Mutating a minibinder against a lytic transglycosylase

The target is a lytic transglycosylase from Enterobacterales, possibly a single domain of it.

Target sequence: CFIHVIRDKGWVRVSFLDDDLKEFLLYSFKLLDNGTLFLSMAVHREFAKNGERGVGFLNVSSGTTYLFNEDGNTIVREESFEPHVLEESQTVTDISGNYDHFPEFGHYESLIRIER

Starting binder sequence: GKFTEKISKEQAKFDRRVLKRLKKDLGDILDFDYEIDESDPNNIKLTLSSDSKEIIKGLRRVLSVGWQKMLTMDDEGFDKFIKEANKELKQLN

The two are predicted to dock like this:
């Protein structure tokens, strides 16, 4: 598993790549006014087993996107591509684990944990 | 074949940016077209068309991944995303 962290003003993105460099998990954090990060989106993707090398856009078989709000309301978007099905639903999730601190350079340990 | 989907205004802006770049980069080797109809601001429609179902499927996957990243994508990130998408879509030729 390889981990790619990108940070900029107002956001941090953490990408988890498998051994074929396919991005199977993506966390997008929003910087809040109080200086903490809030995980506002998480994406989990699955890939076809006859996988090719590289990013794997064409090899995505399905994906689930969680769009989190700080009030706990969560939009869940489930997409598959063969056949194409897209379903959206709304639920309430426990967002207590969605908060984190803005990283010091090179210190990303809490941001890169897969289980949240 | 054709694929049509209702999209949000923000998604339309992003999808137009992506599709314009893909058409510029790949239009000579991949036969596809697109239309984003904003004549009704409450019912914005994206249409993808191509004789190849595989090209339509590939474009849909690229747009889906792009949508998932668009809020954390600066200009450099966008160019990198397009470069990777071009590389993979060329396999469909």
């Amino acid at each position: 598993c390889f981990i790619h962290v990108i940070r900029d003003k107002g956001w941090v993105r953490v990408s988890f790549l498998d051994d074929d460099l396919k991005e199977f998990l993506l966390y997008s954090f929003k910087l809040l006014d109080n200086g903490t990060l809030f995980l506002s989106m998480a994406v989990h993707r699955e890939f076809a087993k006859n996988g090719e090398r590289g990013v794997g856009f064409l090899n995505v078989s399905s994906g689930t996107t969680y769009l989190f709000n700080e009030d706990g309301n969560t939009i869940v978007r489930e997409e598959s591509f063969e056949p194409h099905v897209l379903e959206e639903s709304q639920t309430v999730t426990d967002i207590s684990g969605n908060y984190d601190h803005f990283p010091e350079f090179g210190h990303y340990e809490s941001l890169i944990r897969i289980e949240r | 074949g054709k694929f049509t989907e209702k999209i949000s205004k923000e998604q339309a802006k992003f999808d137009r940016r992506v599709l314009k770049r893909l058409k510029k980069d790949l239009g000579d080797i991949l036969d596809f077209d697109y239309e984003i109809d904003e004549s009704d601001p409450n019912n914005i429609k994206l249409t993808l068309s191509s004789d190849s179902k595989e090209i339509i499927k590939g474009l849909r996957r690229v747009l889906s991944v792009g949508w998932q990243k668009m809020l954390t994508m600066d200009d450099e990130g966008f160019d990198k995303f397009i470069k990777e998408a071009n590389k993979e879509l060329k396999q469909l030729n």

Every structure and effect described here comes from computational prediction, and none has been measured.

Problem: The binder's loop residue Asp74 lies near the target's Asp8, a like charge. Is Asp74Glu predicted to enhance affinity, reduce it or leave it alone?

Solution: It is predicted to reduce affinity greatly. Glu74 finds no steady partner, and the binder's Val65, Trp67 and Lys69 lose packing against the target's Arg45, Arg77 and Arg13, respectively. Why one extra methylene should disturb so much is unclear. The starting design remains the current lead.

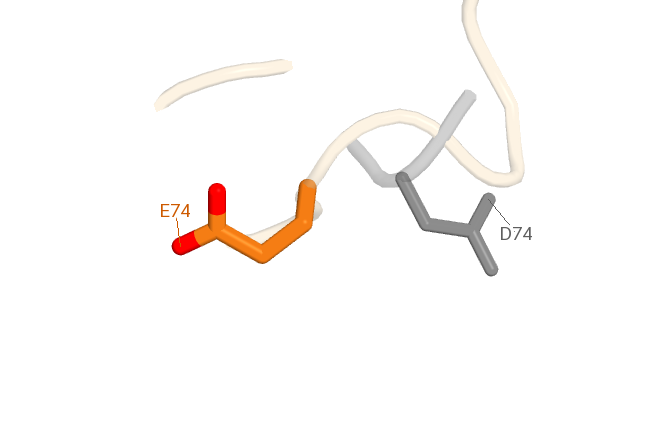
Asp74Glu, with the old binder laid onto the new pose, the old side chain gray and the new orange; target residues, blue in these close-ups, are too distant to be drawn. Dashes in these pictures mark polar contacts in a single prediction; only those that persist from model to model count as bonds in the text.

Problem: In the binder's third helix, Glu88 hydrogen-bonds to the target backbone from Val55 through Leu58, and Leu92 rests against the target's Leu58. In short, what is the expected effect of Glu88Asp with Leu92Met?

Solution: They are expected to diminish binding, and both are dropped. Met92 keeps the Leu58 contact, but Asp88 hydrogen-bonds only to the backbone of Phe57. Aspartate is probably too short to serve the whole stretch, though methionine may share the blame.

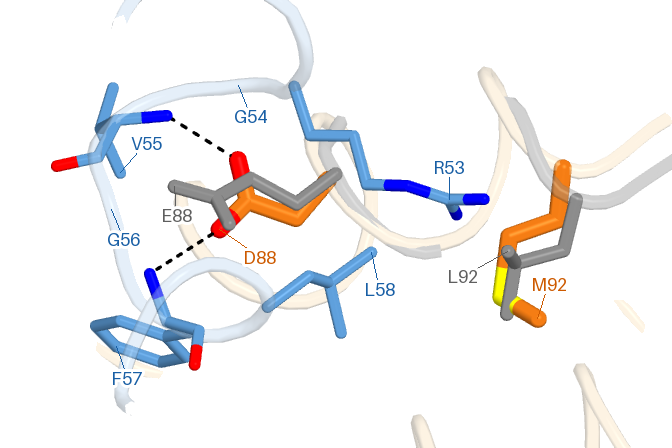
Glu88Asp and Leu92Met beside target residues Arg53 through Leu58.

Problem: Lys69, in the binder's second helix, lies against the target's Arg13 and Leu26 and forms a salt bridge with Glu23, despite the nearby positive Arg45. Is the Lys69Val mutant predicted to bind more strongly than the current lead?

Solution: No, far more weakly, and it is set aside. The mutant cannot be placed reliably on the target. Valine has neither lysine's reach nor its charge, so it presumably gives up both the packing and the salt bridge.

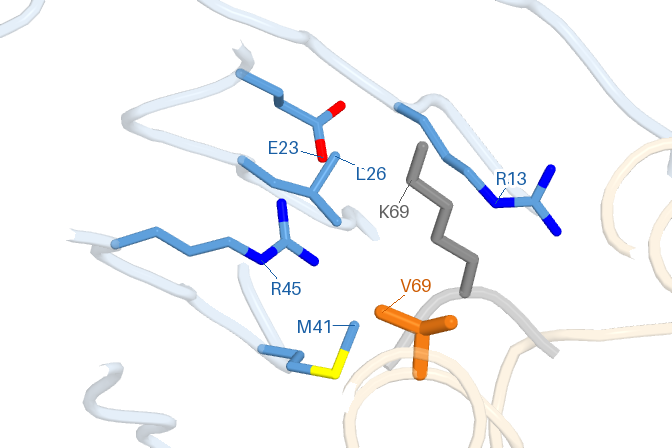
Lys69Val with the target's Arg13, Glu23, Leu26, Met41 and Arg45.

Problem: The binder's Asp15, in the first helix, has no steady target contact. Its Gln68, in the second, touches the target's Val43 and hydrogen-bonds to Arg45 and Thr65. Should Asp15Glu with Gln68Thr let the binder engage the target more strongly?

Solution: Yes, more strongly by prediction, and this mutant becomes the current lead. Thr68 keeps the Val43 contact and the Arg45 hydrogen bond but loses the bond to Thr65, while Glu15 finds no partner. A compact, less flexible side chain may suit position 68, but neither mutation is tested alone.

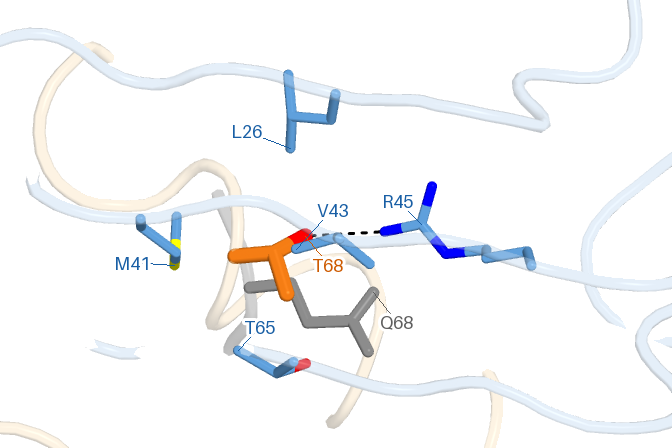
Gln68Thr among the target's Leu26, Met41, Val43, Arg45 and Thr65.

Problem: Lys6, in the binder's first strand, only grazes the target's Arg77. Is Lys6Arg likely to harm binding?

Solution: No, it is predicted to be neutral, and Lys6 stays. Arg6 gains a backbone hydrogen bond with Arg77 and a salt bridge to the target's own Glu88. Meanwhile the binder's Trp67 leaves Arg77, and its Arg61 loses a hydrogen bond to the target's Leu58 backbone. Gains and losses plausibly cancel.

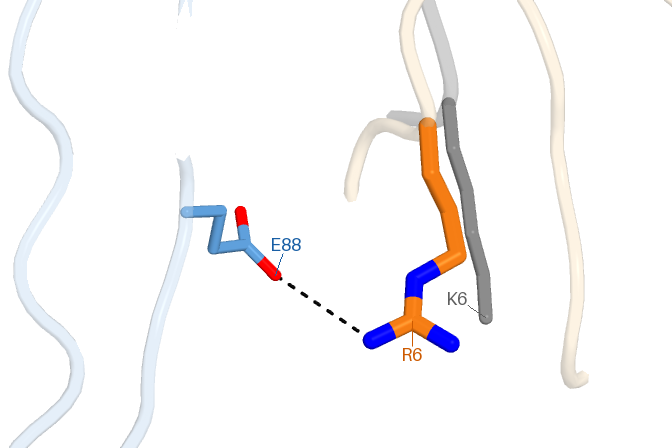
Lys6Arg with the target's Glu88.

Problem: The binder's loop residue Leu71 leans on the target's Trp11. If the current lead acquires Leu71Met, which way does predicted binding move?

Solution: Probably nowhere, so the lead is unchanged. Met71 only brushes Trp11, and a few contacts elsewhere come and go. Close packing from position 71 may matter little.

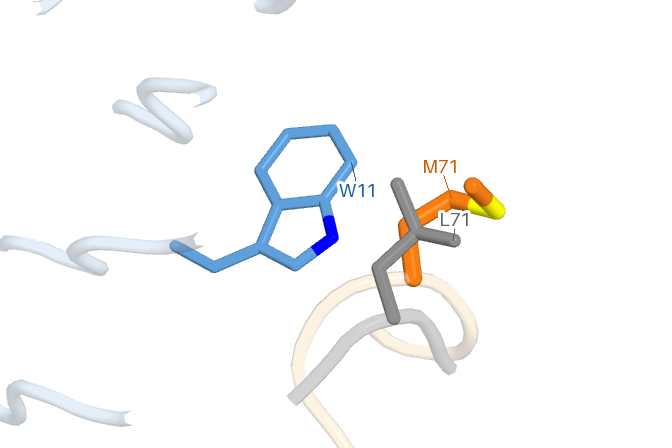
Leu71Met beside the target's Trp11.

Problem: Gln91, near the end of the binder's third helix, makes only glancing contact with the target's Arg53, Gly54 and Leu58. How would you categorise the predicted effect of Gln91Lys on affinity?

Solution: The prediction is affinity-enhancing, and this mutant is the new lead. Lys91 forms a salt bridge with Glu52 in a target loop. The binder's Glu88 loses some contacts, but a long, positive side chain that reaches an available acid likely more than compensates.

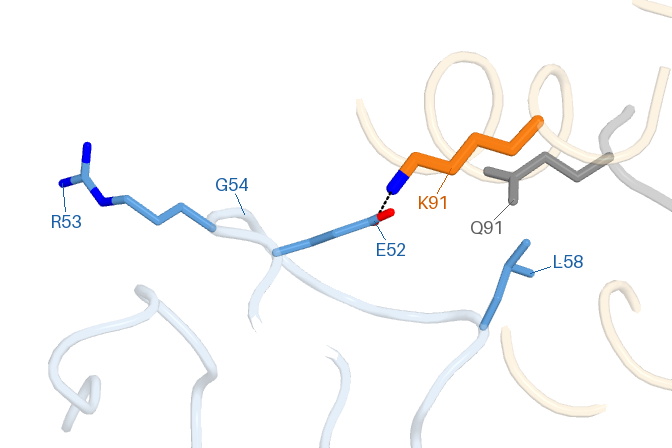
Gln91Lys with the target's Glu52, Arg53, Gly54 and Leu58.

Problem: The binder's Gly58, in the second helix, just skims the target's Leu58, and its Phe81, in the third, sits against the target's Phe57. What is the expected effect of Gly58Leu with Phe81Met?

Solution: They are expected to diminish binding sharply, and neither is kept. Each new residue meets the same partner as before, but the binder shifts. Its Lys57 and Arg60 lose salt bridges to the target's Glu82 and Glu79, and its Val62 slides from Phe57 to Leu58. Added bulk at 58, the missing ring at 81, or both could be responsible.

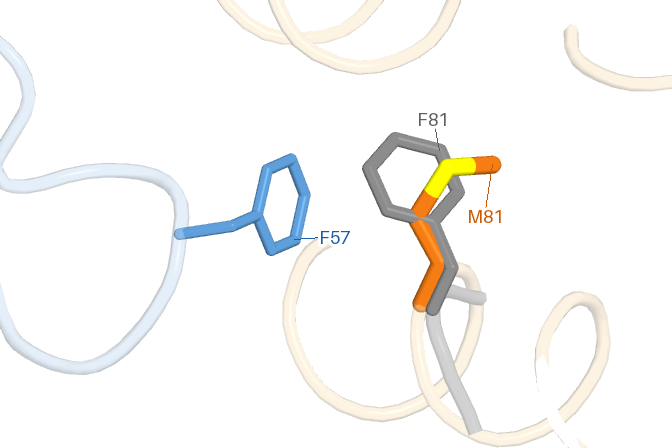
Phe81Met near the target's Phe57, with the old binder laid onto the new pose.

Problem: Val65, in the binder's second helix, nestles against the target's Arg45 and Phe57, while the binder's Leu92 covers the target's Leu58. Is the mutant with Val65Lys and Leu92Ala a stronger predicted binder than the current lead?

Solution: No, much weaker, and it is discarded. No trustworthy arrangement of the complex emerges. Lysine would bring positive charge into a hydrophobic contact beside Arg45, and alanine would offer Leu58 less surface. Either could contribute.

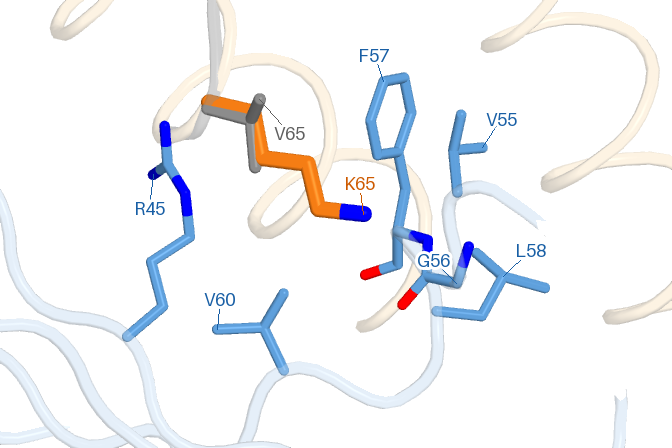
Val65Lys, laid onto the earlier design's pose, near the target's Arg45, Phe57, Leu58 and Val60.

Problem: The binder's loop residue Thr72 touches the target's Trp11 and hydrogen-bonds to Arg13 through both side chain and backbone. Ala85, in the binder's third helix, adjoins the target's Phe57. Are Thr72Val and Ala85Leu expected to let the binder engage more strongly?

Solution: No, far less strongly in the prediction, so both are dropped. Leu85 still meets Phe57, but Val72 holds no steady contact. Valine resembles threonine in shape but lacks its hydroxyl, which may be what secures this loop. Crowding by leucine is also possible.

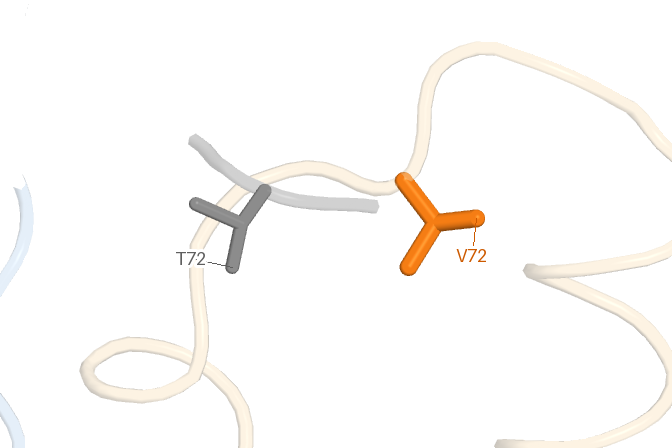
Thr72Val, with the old binder laid onto the new pose and no target residue near enough to draw.

Problem: Val62, in the binder's second helix, also touches the target's Phe57. Is Val62Leu likely to be harmful to binding?

Solution: Yes, it is predicted to be harmful, and Val62 stays. Leu62 still touches Phe57 and the binder's Leu89 joins it, but the binder's Phe81 and Glu84 lose hold of that ring. The larger side chain seems to upset an already snug pocket.

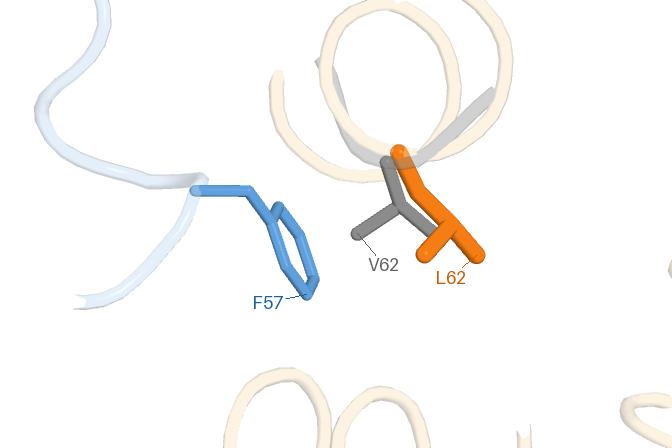
Val62Leu against the target's Phe57.

Problem: The binder's loop residue Met73 lightly brushes the target's Trp11, and its Phe81 flanks the target's Phe57. Suppose the current lead acquires Met73Leu and Phe81Trp. Which way does predicted binding move?

Solution: Steeply downward, most likely, so the lead stands. Trp81 keeps the Phe57 contact, while Leu73 has no steady partner. The binder's Trp67 leaves the target's Thr65, and its Lys69 loses packing with Arg13 and Leu26. A bulkier ring or an altered loop might displace the second helix, but this mutant cannot separate the two.

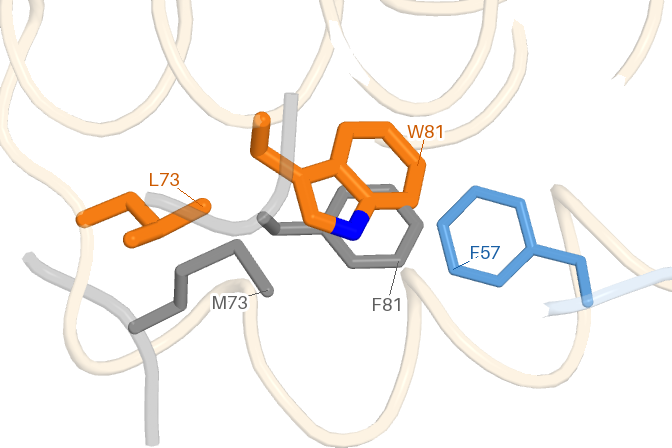
Phe81Trp and Met73Leu, with the target's Phe57.

Problem: Arg60, in the binder's second helix, forms a salt bridge with the target's Glu79 and hydrogen-bonds to His84. The binder's Glu88 hydrogen-bonds to the backbone of the target's Phe57 and Leu58. Is Arg60Tyr with Glu88Arg predicted to be affinity-enhancing, affinity-reducing or affinity-neutral?

Solution: The prediction is strongly affinity-reducing, and neither mutation is retained. The binder's position becomes uncertain. Tyrosine cannot form the salt bridge, and arginine cannot accept hydrogen bonds from backbone amides as glutamate can, so both polar anchors may fail together.

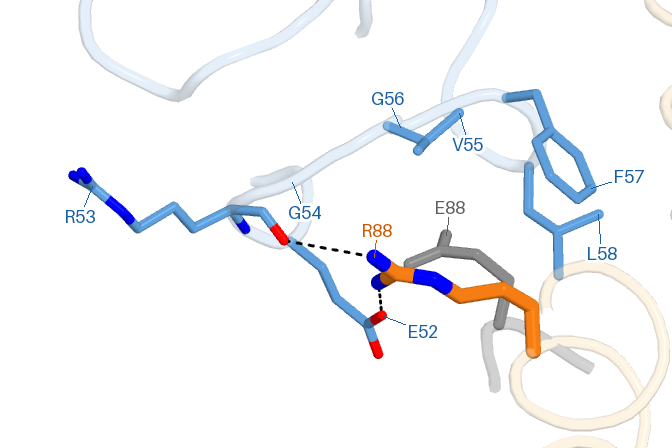
Glu88Arg beside target residues Glu52 through Leu58.

Problem: In the current lead, the binder's Leu71 makes only faint contact with the target's Trp11. Briefly, what effect is expected of Leu71Tyr?

Solution: It is expected to have essentially no effect on binding, and is not adopted. Tyr71 reaches the target's Met41, yet the new contact brings no evident benefit. As with methionine, packing from this position seems to count for little.

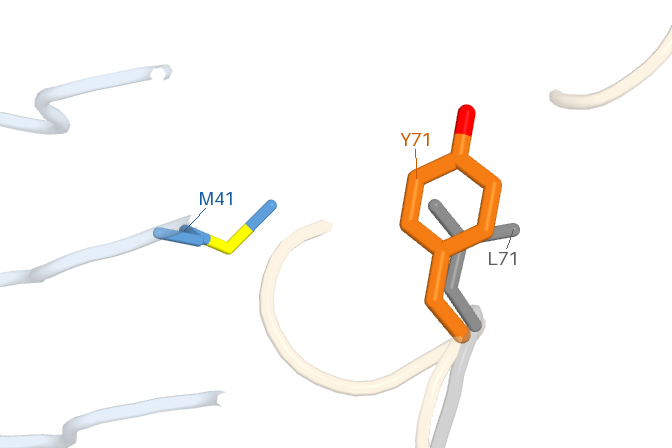
Leu71Tyr with the target's Met41.

Problem: Lys57, in the binder's second helix, forms a salt bridge with the target's Glu82, and the binder's Ala85 borders the target's Phe57. Is the mutant with Lys57Ile and Ala85Gly predicted to outbind the current lead?

Solution: No, it is predicted to be far weaker, and the lead is kept. Ile57 trades the salt bridge for contact with the target's Phe81, and Gly85 loses Phe57. The binder's Arg61 also loses its bridge to Glu82. Leaving that acid unpaired probably costs something, and glycine may loosen the third helix too.

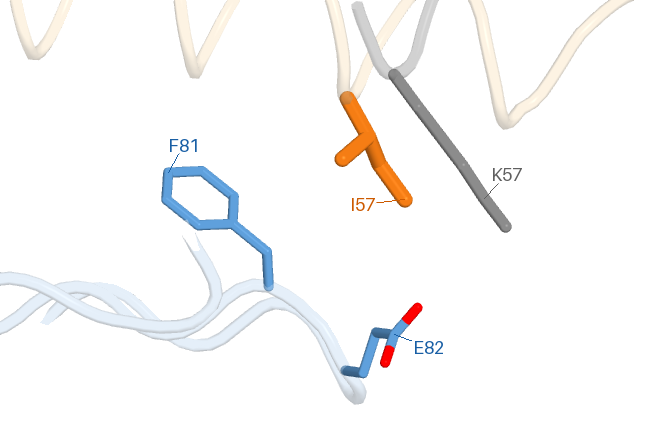
Lys57Ile near the target's Phe81 and Glu82.

Problem: Lys53, in the binder's second helix, has no steady target contact, and its Leu71 sits at the fringe of the target's Trp11. Should Lys53Leu with Leu71Asn let the binder engage the target more strongly?

Solution: Yes, more strongly by prediction, and this mutant takes the lead. Leu53 has no steady partner and Asn71 only grazes Trp11, so the contacts do not explain the gain. An effect on the binder's own shape is possible, from either mutation.

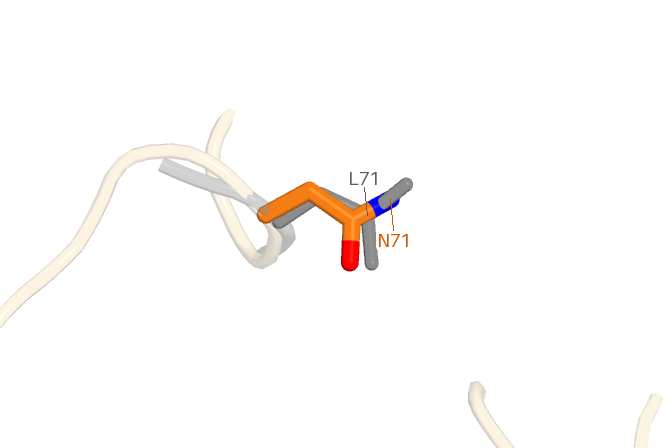
Leu71Asn, with no target residue close enough to be drawn.

This mutant is the best overall, carrying Asp15Glu, Lys53Leu, Gln68Thr, Leu71Asn and Gln91Lys. Its interface is modelled with confidence, and it is predicted to bind far better than the starting design.

Final binder sequence: GKFTEKISKEQAKFERRVLKRLKKDLGDILDFDYEIDESDPNNIKLTLSSDSLEIIKGLRRVLSVGWTKMNTMDDEGFDKFIKEANKELKKLN

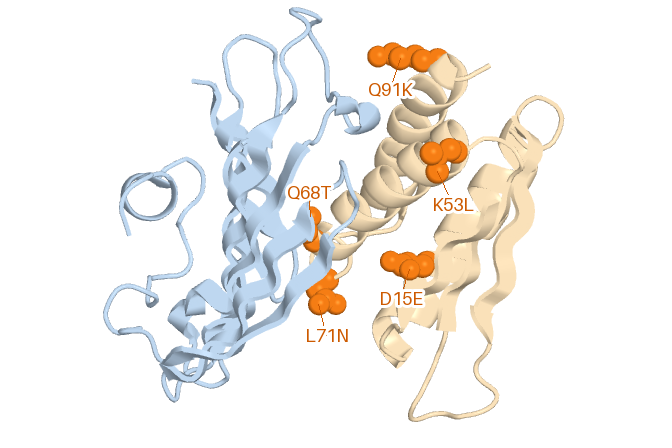
The final complex, with the target pale blue, the binder pale orange and side chains that differ from the start as orange spheres.

What, then, does this target want? The predictions favor a close-fitting hydrophobic cradle for its Phe57 and Leu58, built from the binder's Val62, Val65, Phe81, Ala85 and Leu92, with Glu88 long enough to bond to the adjoining target backbone. They favor long, positive binder side chains opposite the target's acids: Lys57 and Arg61 for Glu82, Arg60 for Glu79, Lys69 for Glu23 and Lys91 for Glu52. Across the target's strands, the favored design lays Trp67 against Thr65, Leu67 and Arg77, and offers the small, hydroxyl-bearing Thr68 and Thr72 to Arg45 and Arg13.

Binder position 71 appears tolerant. The predictions argue against enlarging Val62, lengthening Asp74 or replacing Lys69 with a short, uncharged residue. Less certainly, because those mutations come in pairs, they discourage resizing the rest of the cradle, putting charge into it or removing the polar anchors around it.